# An antibody Fv against a bacterial four helix bundle protein

The starting design is an antibody Fv that sits across two loops of a bacterial four helix bundle protein and their flanking helices. Every structure and binding effect here is computed rather than measured.

Target: MAGGKEAVTSLAGRTFEFALRTMKLYAFLEKRSGAERVIGKQLLRSGTSIGANVEEAQGGQSRADFVAKYGIALKEARETCYWLRLLGESGLVGRSRLETLLQEASEIAKILAASILTAKGRTVAGKAQRRKGNT

Starting design: VH: QVQLQESGPGLVKPSQTLSLTCSFSGFSASSRFFSVGWIRQPSGKGLEWLAYIILTDVTFYNPSLKSRLTISKDTSKNQVSLKITSVTAADTAVYFCARIEDGAFDYWGQGTLVTVSS VL: DIQMTQSTSSLSASVGDRVTITCRASQRIGENLAWYQQKPGKAVKLLIYYADELQSGVPSRFSGSGSGTDYTLTISSLQQEDFATYFCQQNTDFRFTFGQGTKLEIK

This is the structural model for those sequences.
Amino acid sequence: MAGGKEAVTSLAGRTFEFALRTMKLYAFLEKRSGAERVIGKQLLRSGTSIGANVEEAQGGQSRADFVAKYGIALKEARETCYWLRLLGESGLVGRSRLETLLQEASEIAKILAASILTAKGRTVAGKAQRRKGNT
Amino acid sequence: QVQLQESGPGLVKPSQTLSLTCSFSGFSASSRFFSVGWIRQPSGKGLEWLAYIILTDVTFYNPSLKSRLTISKDTSKNQVSLKITSVTAADTAVYFCARIEDGAFDYWGQGTLVTVSS
Amino acid sequence: DIQMTQSTSSLSASVGDRVTITCRASQRIGENLAWYQQKPGKAVKLLIYYADELQSGVPSRFSGSGSGTDYTLTISSLQQEDFATYFCQQNTDFRFTFGQGTKLEIK
Repeated sequence: MAGGKEAVTSLAGRTFEFALRTMKLYAFLEKRSGAERVIGKQLLRSGTSIGANVEEAQGGQSRADFVAKYGIALKEARETCYWLRLLGESGLVGRSRLETLLQEASEIAKILAASILTAKGRTVAGKAQRRKGNT
Repeated sequence: QVQLQESGPGLVKPSQTLSLTCSFSGFSASSRFFSVGWIRQPSGKGLEWLAYIILTDVTFYNPSLKSRLTISKDTSKNQVSLKITSVTAADTAVYFCARIEDGAFDYWGQGTLVTVSS
Repeated sequence: DIQMTQSTSSLSASVGDRVTITCRASQRIGENLAWYQQKPGKAVKLLIYYADELQSGVPSRFSGSGSGTDYTLTISSLQQEDFATYFCQQNTDFRFTFGQGTKLEIK
């Protein structure tokens, strides 16, 4: 966990904290009955898997392995967004329990997508520099 | 603040269609977590949930009445409507609309009485 | 469908009394339970949701408890304005059912 209030939160730290928040929401959902409980299990699996894959990417030995692990994390983040939207938009769980978690899942997905593009060497500035050759 | 208000015909003859409108303010029909439902109460009796509708126009109905109910939403007018077909004296009640939050009806309209009588 | 039973239809008490109103579900409802107050000529008011969470603006003398199938609403010190009918309500699987109500009469 990144230290301090102002401390820069790494993606690994951020996804770890997201997993803890997912576990807290799961504790609420598993007390419910019916659909919330079933969806809660799916949410727990996907929401905690994001950080697990980010952590595995840190131990990878190649760019390709890093991209592959972040790809899995991105898929899990998108699935997590889906479950959170399903709970909220169906009327099962109210905004106060879901809104900030959904926002964070969406932001994590954006970061993962951007990181994958960067790892593949897709920068506009770099590509523009090479295309023009040299002044 | 959040307010809801029902409007309806007051008197409806048996076999006709009862149409009700819920107008609300303080929250939007375009909100991500929008959910509004209808409840009725026959005189001297308990509350009976009828239907609710969410942002994407997905609808949920009381199974015992489903074949006669239609709920719809007009997002631009911040209105939700309910129709009940083939009414009988058993449909005489006060009809409420209410916002749904956290699995509960957190704000209610004052209700509108509908009497089904020949 | 899940039935909600309020075994007491009417209850009399005095100002200052501690009052409990009970509600039983025909099956486990996962604390997906709310309590409402209805007074003649007034809009229905939400008191409690998720079995024990107090709605904003509701006096702290109201509280909810219970789990599984058995739930209670407690008024710790009854006030004159608490004369009303009280309903419980469950929400499970996109459906709502209400208890038949308990009328609280202040002596």

Numbering runs sequentially along each chain, and antibody residues are marked VH or VL. VH Phe33 rests against target Gly88, Arg95, Leu98 and Glu99, while VH Tyr52, Glu101 and Asp102 hydrogen-bond to the nearby target backbone. VL covers target Arg32 to Glu36 and reaches across to target Leu92 and Arg97.

Each step changes the baseline, meaning the best design so far, and is compared with it.

## The VH loops

Q: Would the VH Thr56Ser variant bind more weakly than the baseline, or more strongly?

A: More strongly, by prediction, so it becomes the baseline. In CDR-H2, threonine only grazes target Glu89, and serine, a methyl group smaller, has no lasting contact. VL Gly30 also loses its backbone hydrogen bond to target Arg32. These contacts do not explain the gain.

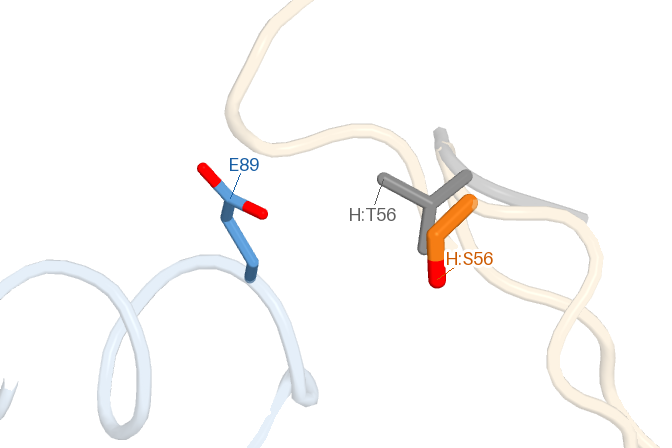
VH Thr56Ser beside target Glu89, with the old side chain gray, the new one orange and the target blue. In every panel, a dashed line is a polar contact in that particular model; the description keeps to bonds found in a majority of the models.

Q: Is it correct to say that VH Ile54Leu outperforms the baseline?

A: No, it is predicted to underperform badly and is dropped. The CDR-H2 isoleucine lies against target Glu89 and Ser90, whereas leucine yields no reliable complex. Moving the branch point away from the backbone may spoil the fit.

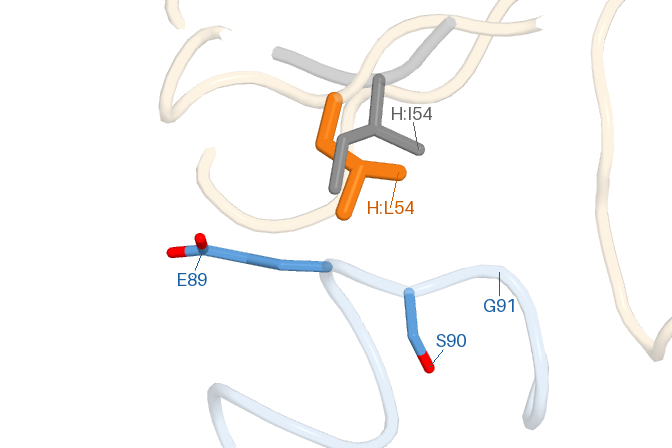
VH Ile54Leu with target Glu89, Ser90 and Gly91.

Q: Does binding get worse or better with VH Phe33Asn?

A: Far worse, as modelled, and the baseline stands. The CDR-H1 ring covers target Gly88, Gly94, Arg95 and Leu98. With asparagine the antibody's placement is uncertain, probably because a small polar group cannot replace that broad nonpolar surface.

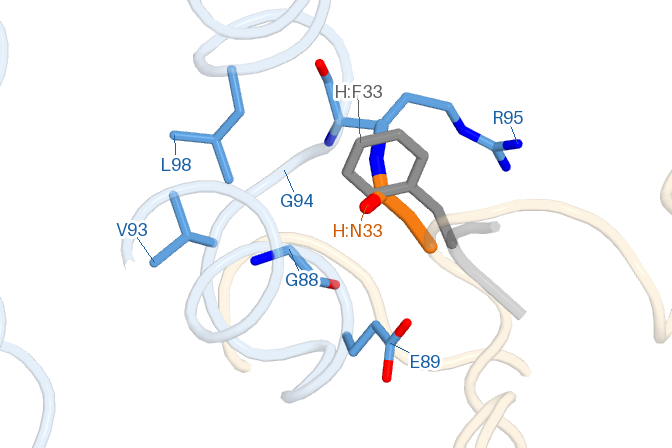
VH Phe33Asn with target Gly88, Gly94, Arg95 and Leu98.

## The VL loops

Q: Would VL Phe94Tyr weaken or strengthen binding?

A: It is expected to weaken it greatly, so phenylalanine stays. This CDR-L3 ring leans on target Leu92, and the tyrosine variant finds no convincing position. The added hydroxyl may lack room or a polar partner.

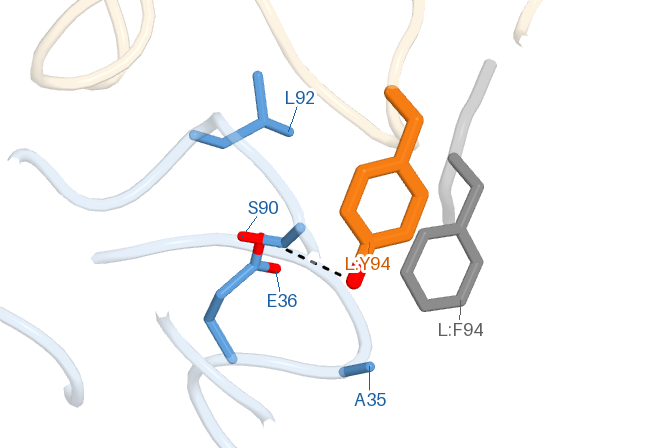
VL Phe94Tyr with target Ala35, Glu36, Ser90 and Leu92.

Q: Is it fair to say that VL Asn32Asp with VL Glu53Lys beats the baseline?

A: No, the pair falls far behind in predicted binding and is discarded. In CDR-L1, the asparagine touches target Arg32 and hydrogen-bonds to target Ser33 and Glu36. In CDR-L2, the glutamate forms a salt bridge with target Arg97. The variant has no dependable pose, and either change could bring like charges together.

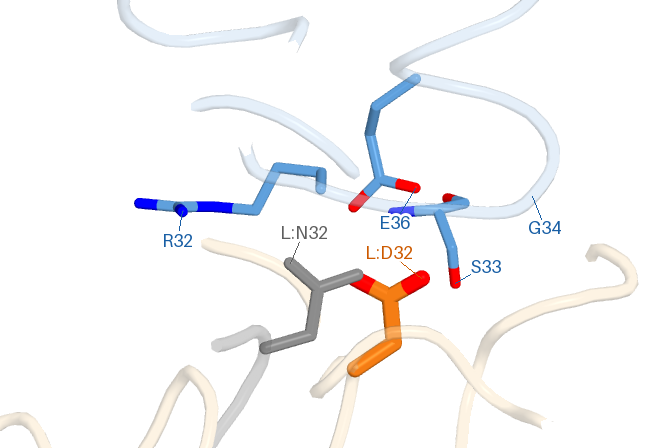
VL Asn32Asp with target Arg32, Ser33 and Glu36.

## Around target Arg95 and Arg32

Q: Is binding worse or better with VH Ser31Asp and VH Ile54Val together?

A: Better, by prediction, and both carry forward. At VH 31 in CDR-H1, a hydrogen bond to target Arg95 becomes a salt bridge. Valine, which branches where isoleucine does, keeps the contacts with target Glu89 and Ser90. The charge pair may help, but neither change is tested alone.

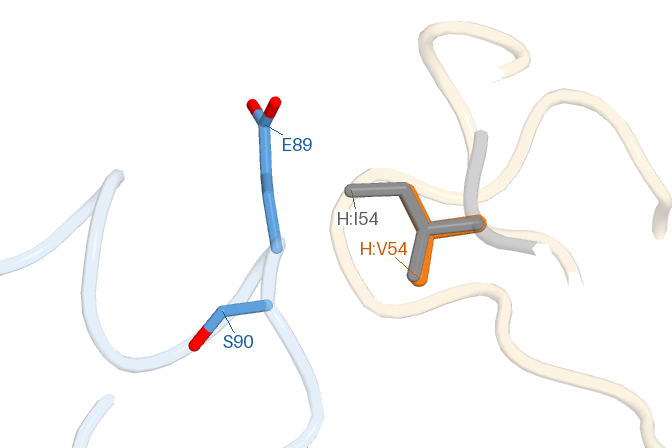
VH Ile54Val with target Glu89 and Ser90.

Q: Would the VL Glu31Tyr variant bind less tightly or more tightly?

A: Less tightly, as computed, so it is set aside. This CDR-L1 position trades a salt bridge with target Arg32 for packing and a backbone hydrogen bond with target Lys31. Gains elsewhere, including a salt bridge from VH Asp102 to target Arg97, apparently do not compensate.

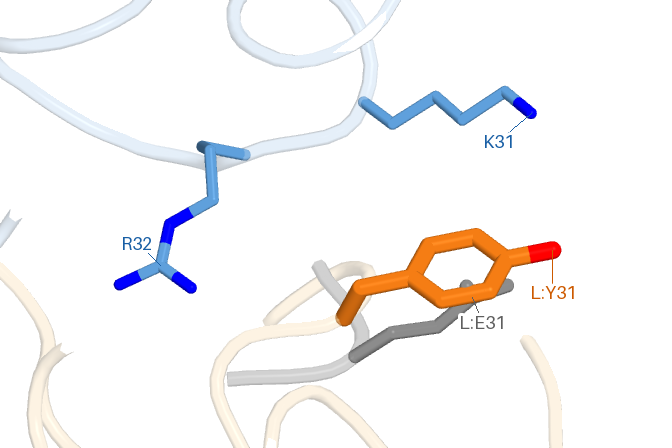
VL Glu31Tyr with target Lys31 and Arg32.

## From target Glu89 to Gly94

Q: Is it correct that VH Asp102Leu with VL Tyr50Arg improves on the baseline?

A: No, predicted binding is much poorer, and neither is kept. The CDR-H3 aspartate hydrogen-bonds to the backbone of target Gly94, and the CDR-L2 tyrosine rests on target Phe28 and Arg32. No trustworthy complex emerges afterward. Leucine's side chain cannot make that bond, and arginine may repel target Arg32, so either could be responsible.

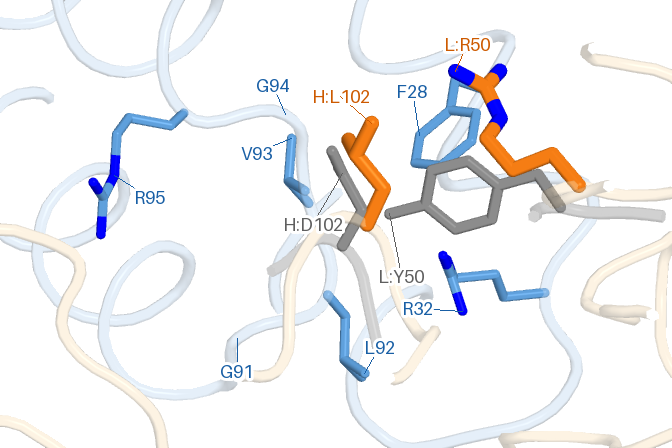
VH Asp102Leu and VL Tyr50Arg with target Phe28, Arg32 and Gly94.

Q: Does binding worsen or improve with VH Tyr52Gln and VH Asp102Val?

A: It worsens sharply in the prediction, leaving the baseline in place. The tyrosine in CDR-H2 and the aspartate bond to the target backbone at Ser90 and Gly94, respectively. The variant cannot be placed with confidence, perhaps because it loses one or both anchors.

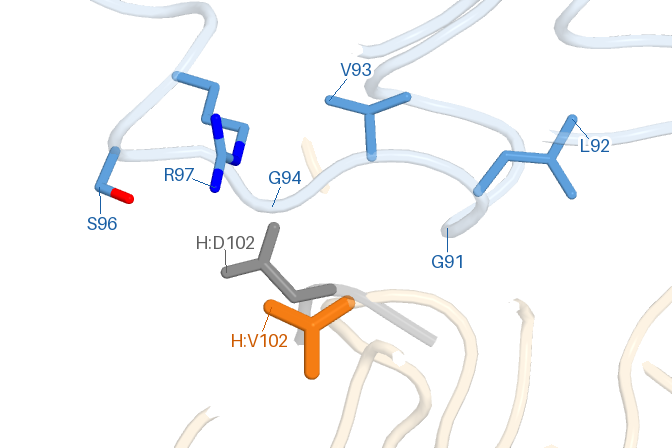
VH Asp102Val with target Gly91 to Gly94, Ser96 and Arg97.

Q: Would VH Leu55Arg make binding weaker or stronger?

A: Stronger, as modelled, and it joins the baseline. Leucine in CDR-H2 hardly reaches target Glu89, while the longer, positive arginine forms a salt bridge with it. VL Thr92 also gains packing against target Ser33. These gains seem to outweigh the loss of the salt bridge between VL Glu31 and target Arg32.

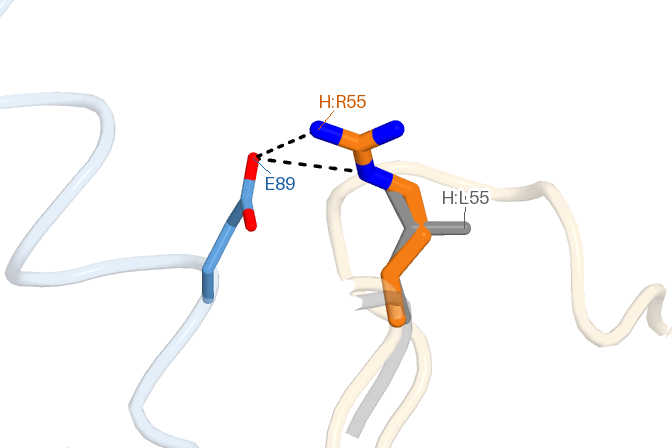
VH Leu55Arg with target Glu89.

## Around target Ser33 and Ala35

Q: Is it correct to say that VL Asn32Asp alone outperforms the baseline?

A: No, it is expected to underperform, so asparagine remains. Aspartate gains a salt bridge with target Arg32 and still bonds to target Ser33, but loses the hydrogen bond to target Glu36. A neutral amide probably suits a site between opposite charges better.

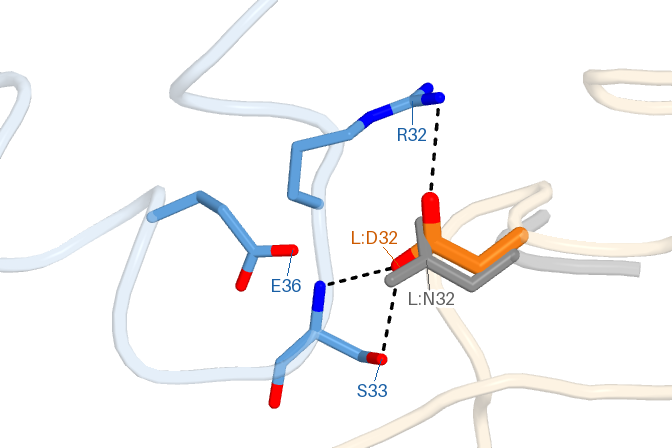
VL Asn32Asp with target Arg32, Ser33 and Glu36.

Q: Does binding get worse or better with VL Glu53Gln and VL Thr92Leu?

A: Much worse, by prediction, and both are dropped. Glutamine only brushes target Arg97, where glutamate makes a salt bridge. Leucine in CDR-L3 still touches target Ser33 but lacks threonine's hydrogen bond. VL Ile29 and Asn32 also lose bonds to that loop, although VL Gly30 gains one. Polar losses at either changed site could explain the drop.

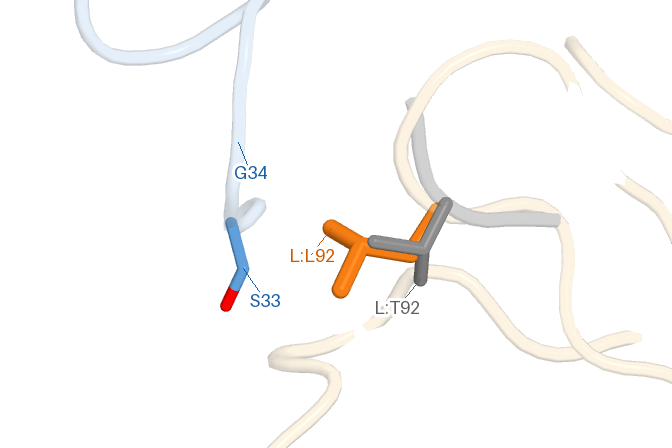
VL Thr92Leu with target Ser33 and Gly34.

Q: Would VH Arg55Asn with VL Phe94Asn bind more weakly or more strongly?

A: Far more weakly, as computed, so the baseline holds. The arginine pairs with target Glu89, and the phenylalanine nestles against target Ala35 and Leu92. The variant has no reliable binding mode, plausibly because asparagine supplies neither the charge nor the nonpolar bulk.

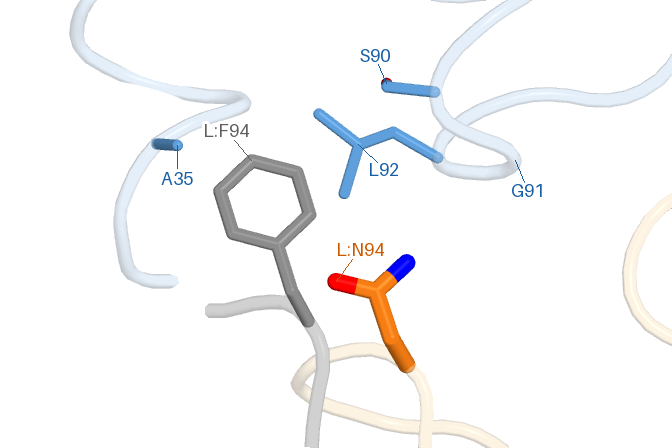
VL Phe94Asn with target Ala35, Ser90 and Leu92.

Q: Is it fair to say that VL Gly30Leu beats the baseline?

A: No, it trails far behind in predicted binding and is not kept. The CDR-L1 glycine skims target Lys31 to Ser33. Leucine presses on target Ser33, while hydrogen bonds from VL Ile29 to that serine and from VL Asn32 to target Glu36 disappear. VH contacts shift too, suggesting that the bulk nudges the whole antibody.

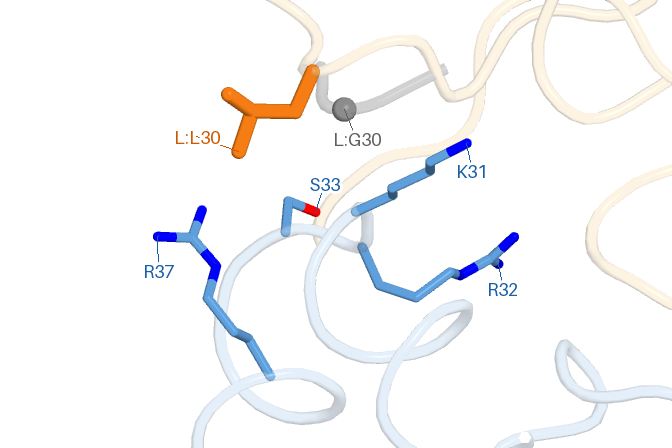
VL Gly30Leu with target Lys31, Arg32 and Ser33.

## CDR-H2 and CDR-H3

Q: Is binding worse or better with VH Val54Ile and VH Asp102Asn?

A: Most likely neither: predicted binding is about equal, and the baseline stays. Isoleucine touches target Glu89 and Ser90 as valine does. Asparagine keeps the bond to target Gly94 and adds a backbone bond to target Gly91. Other hydrogen bonds appear, but VH Asp31 and Arg55 lose their salt bridges, so the effects may cancel.

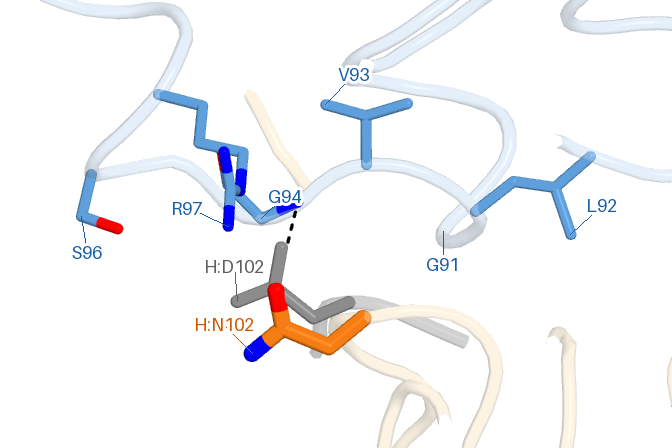
VH Asp102Asn with target Gly91 to Gly94, Ser96 and Arg97.

## What this target wants

The best design overall carries VH Ser31Asp, Ile54Val, Leu55Arg and Thr56Ser, with VL unchanged. It is predicted to bind far better than the start, with moderate confidence in the modelled interface.

Final design: VH: QVQLQESGPGLVKPSQTLSLTCSFSGFSASDRFFSVGWIRQPSGKGLEWLAYIVRSDVTFYNPSLKSRLTISKDTSKNQVSLKITSVTAADTAVYFCARIEDGAFDYWGQGTLVTVSS VL: DIQMTQSTSSLSASVGDRVTITCRASQRIGENLAWYQQKPGKAVKLLIYYADELQSGVPSRFSGSGSGTDYTLTISSLQQEDFATYFCQQNTDFRFTFGQGTKLEIK

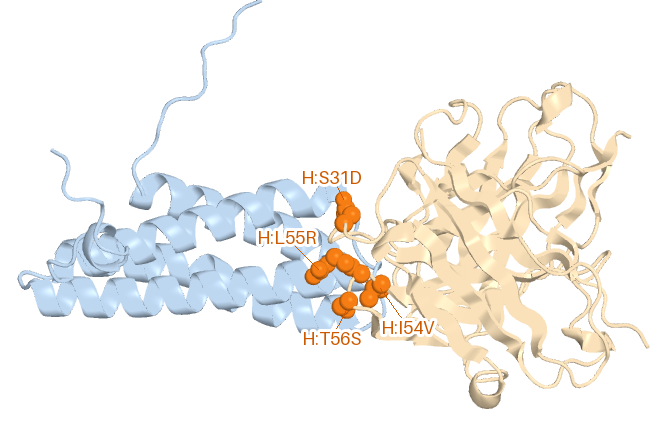
The final complex, with the target pale blue, the binder pale orange and side chains that differ from the start as orange spheres.

The predictions favor phenylalanine at VH 33, against target Gly88, Arg95 and Leu98, and at VL 94, against target Ala35 and Leu92. VH 54 appears to need a side chain branched near the backbone, either valine or isoleucine. Around this packing, they favor complementary charges: VH Arg55 opposite target Glu89 and, on evidence from paired changes only, VH Asp31 opposite target Arg95 and VL Glu53 opposite target Arg97.

They also favor hydrogen-bonding groups along the target's loops, most clearly a neutral asparagine at VL 32. Paired changes suggest keeping VH Tyr52, VL Thr92 and aspartate or asparagine at VH 102, along with the ring of VL Tyr50 against target Phe28.

The single changes that the predictions argue against are asparagine at VH 33, leucine at VH 54, a bulky leucine at VL 30, aspartate at VL 32, and tyrosine at VL 31 or VL 94. Where the fit appears close, even an extra hydroxyl or a shifted methyl group carries a large predicted cost.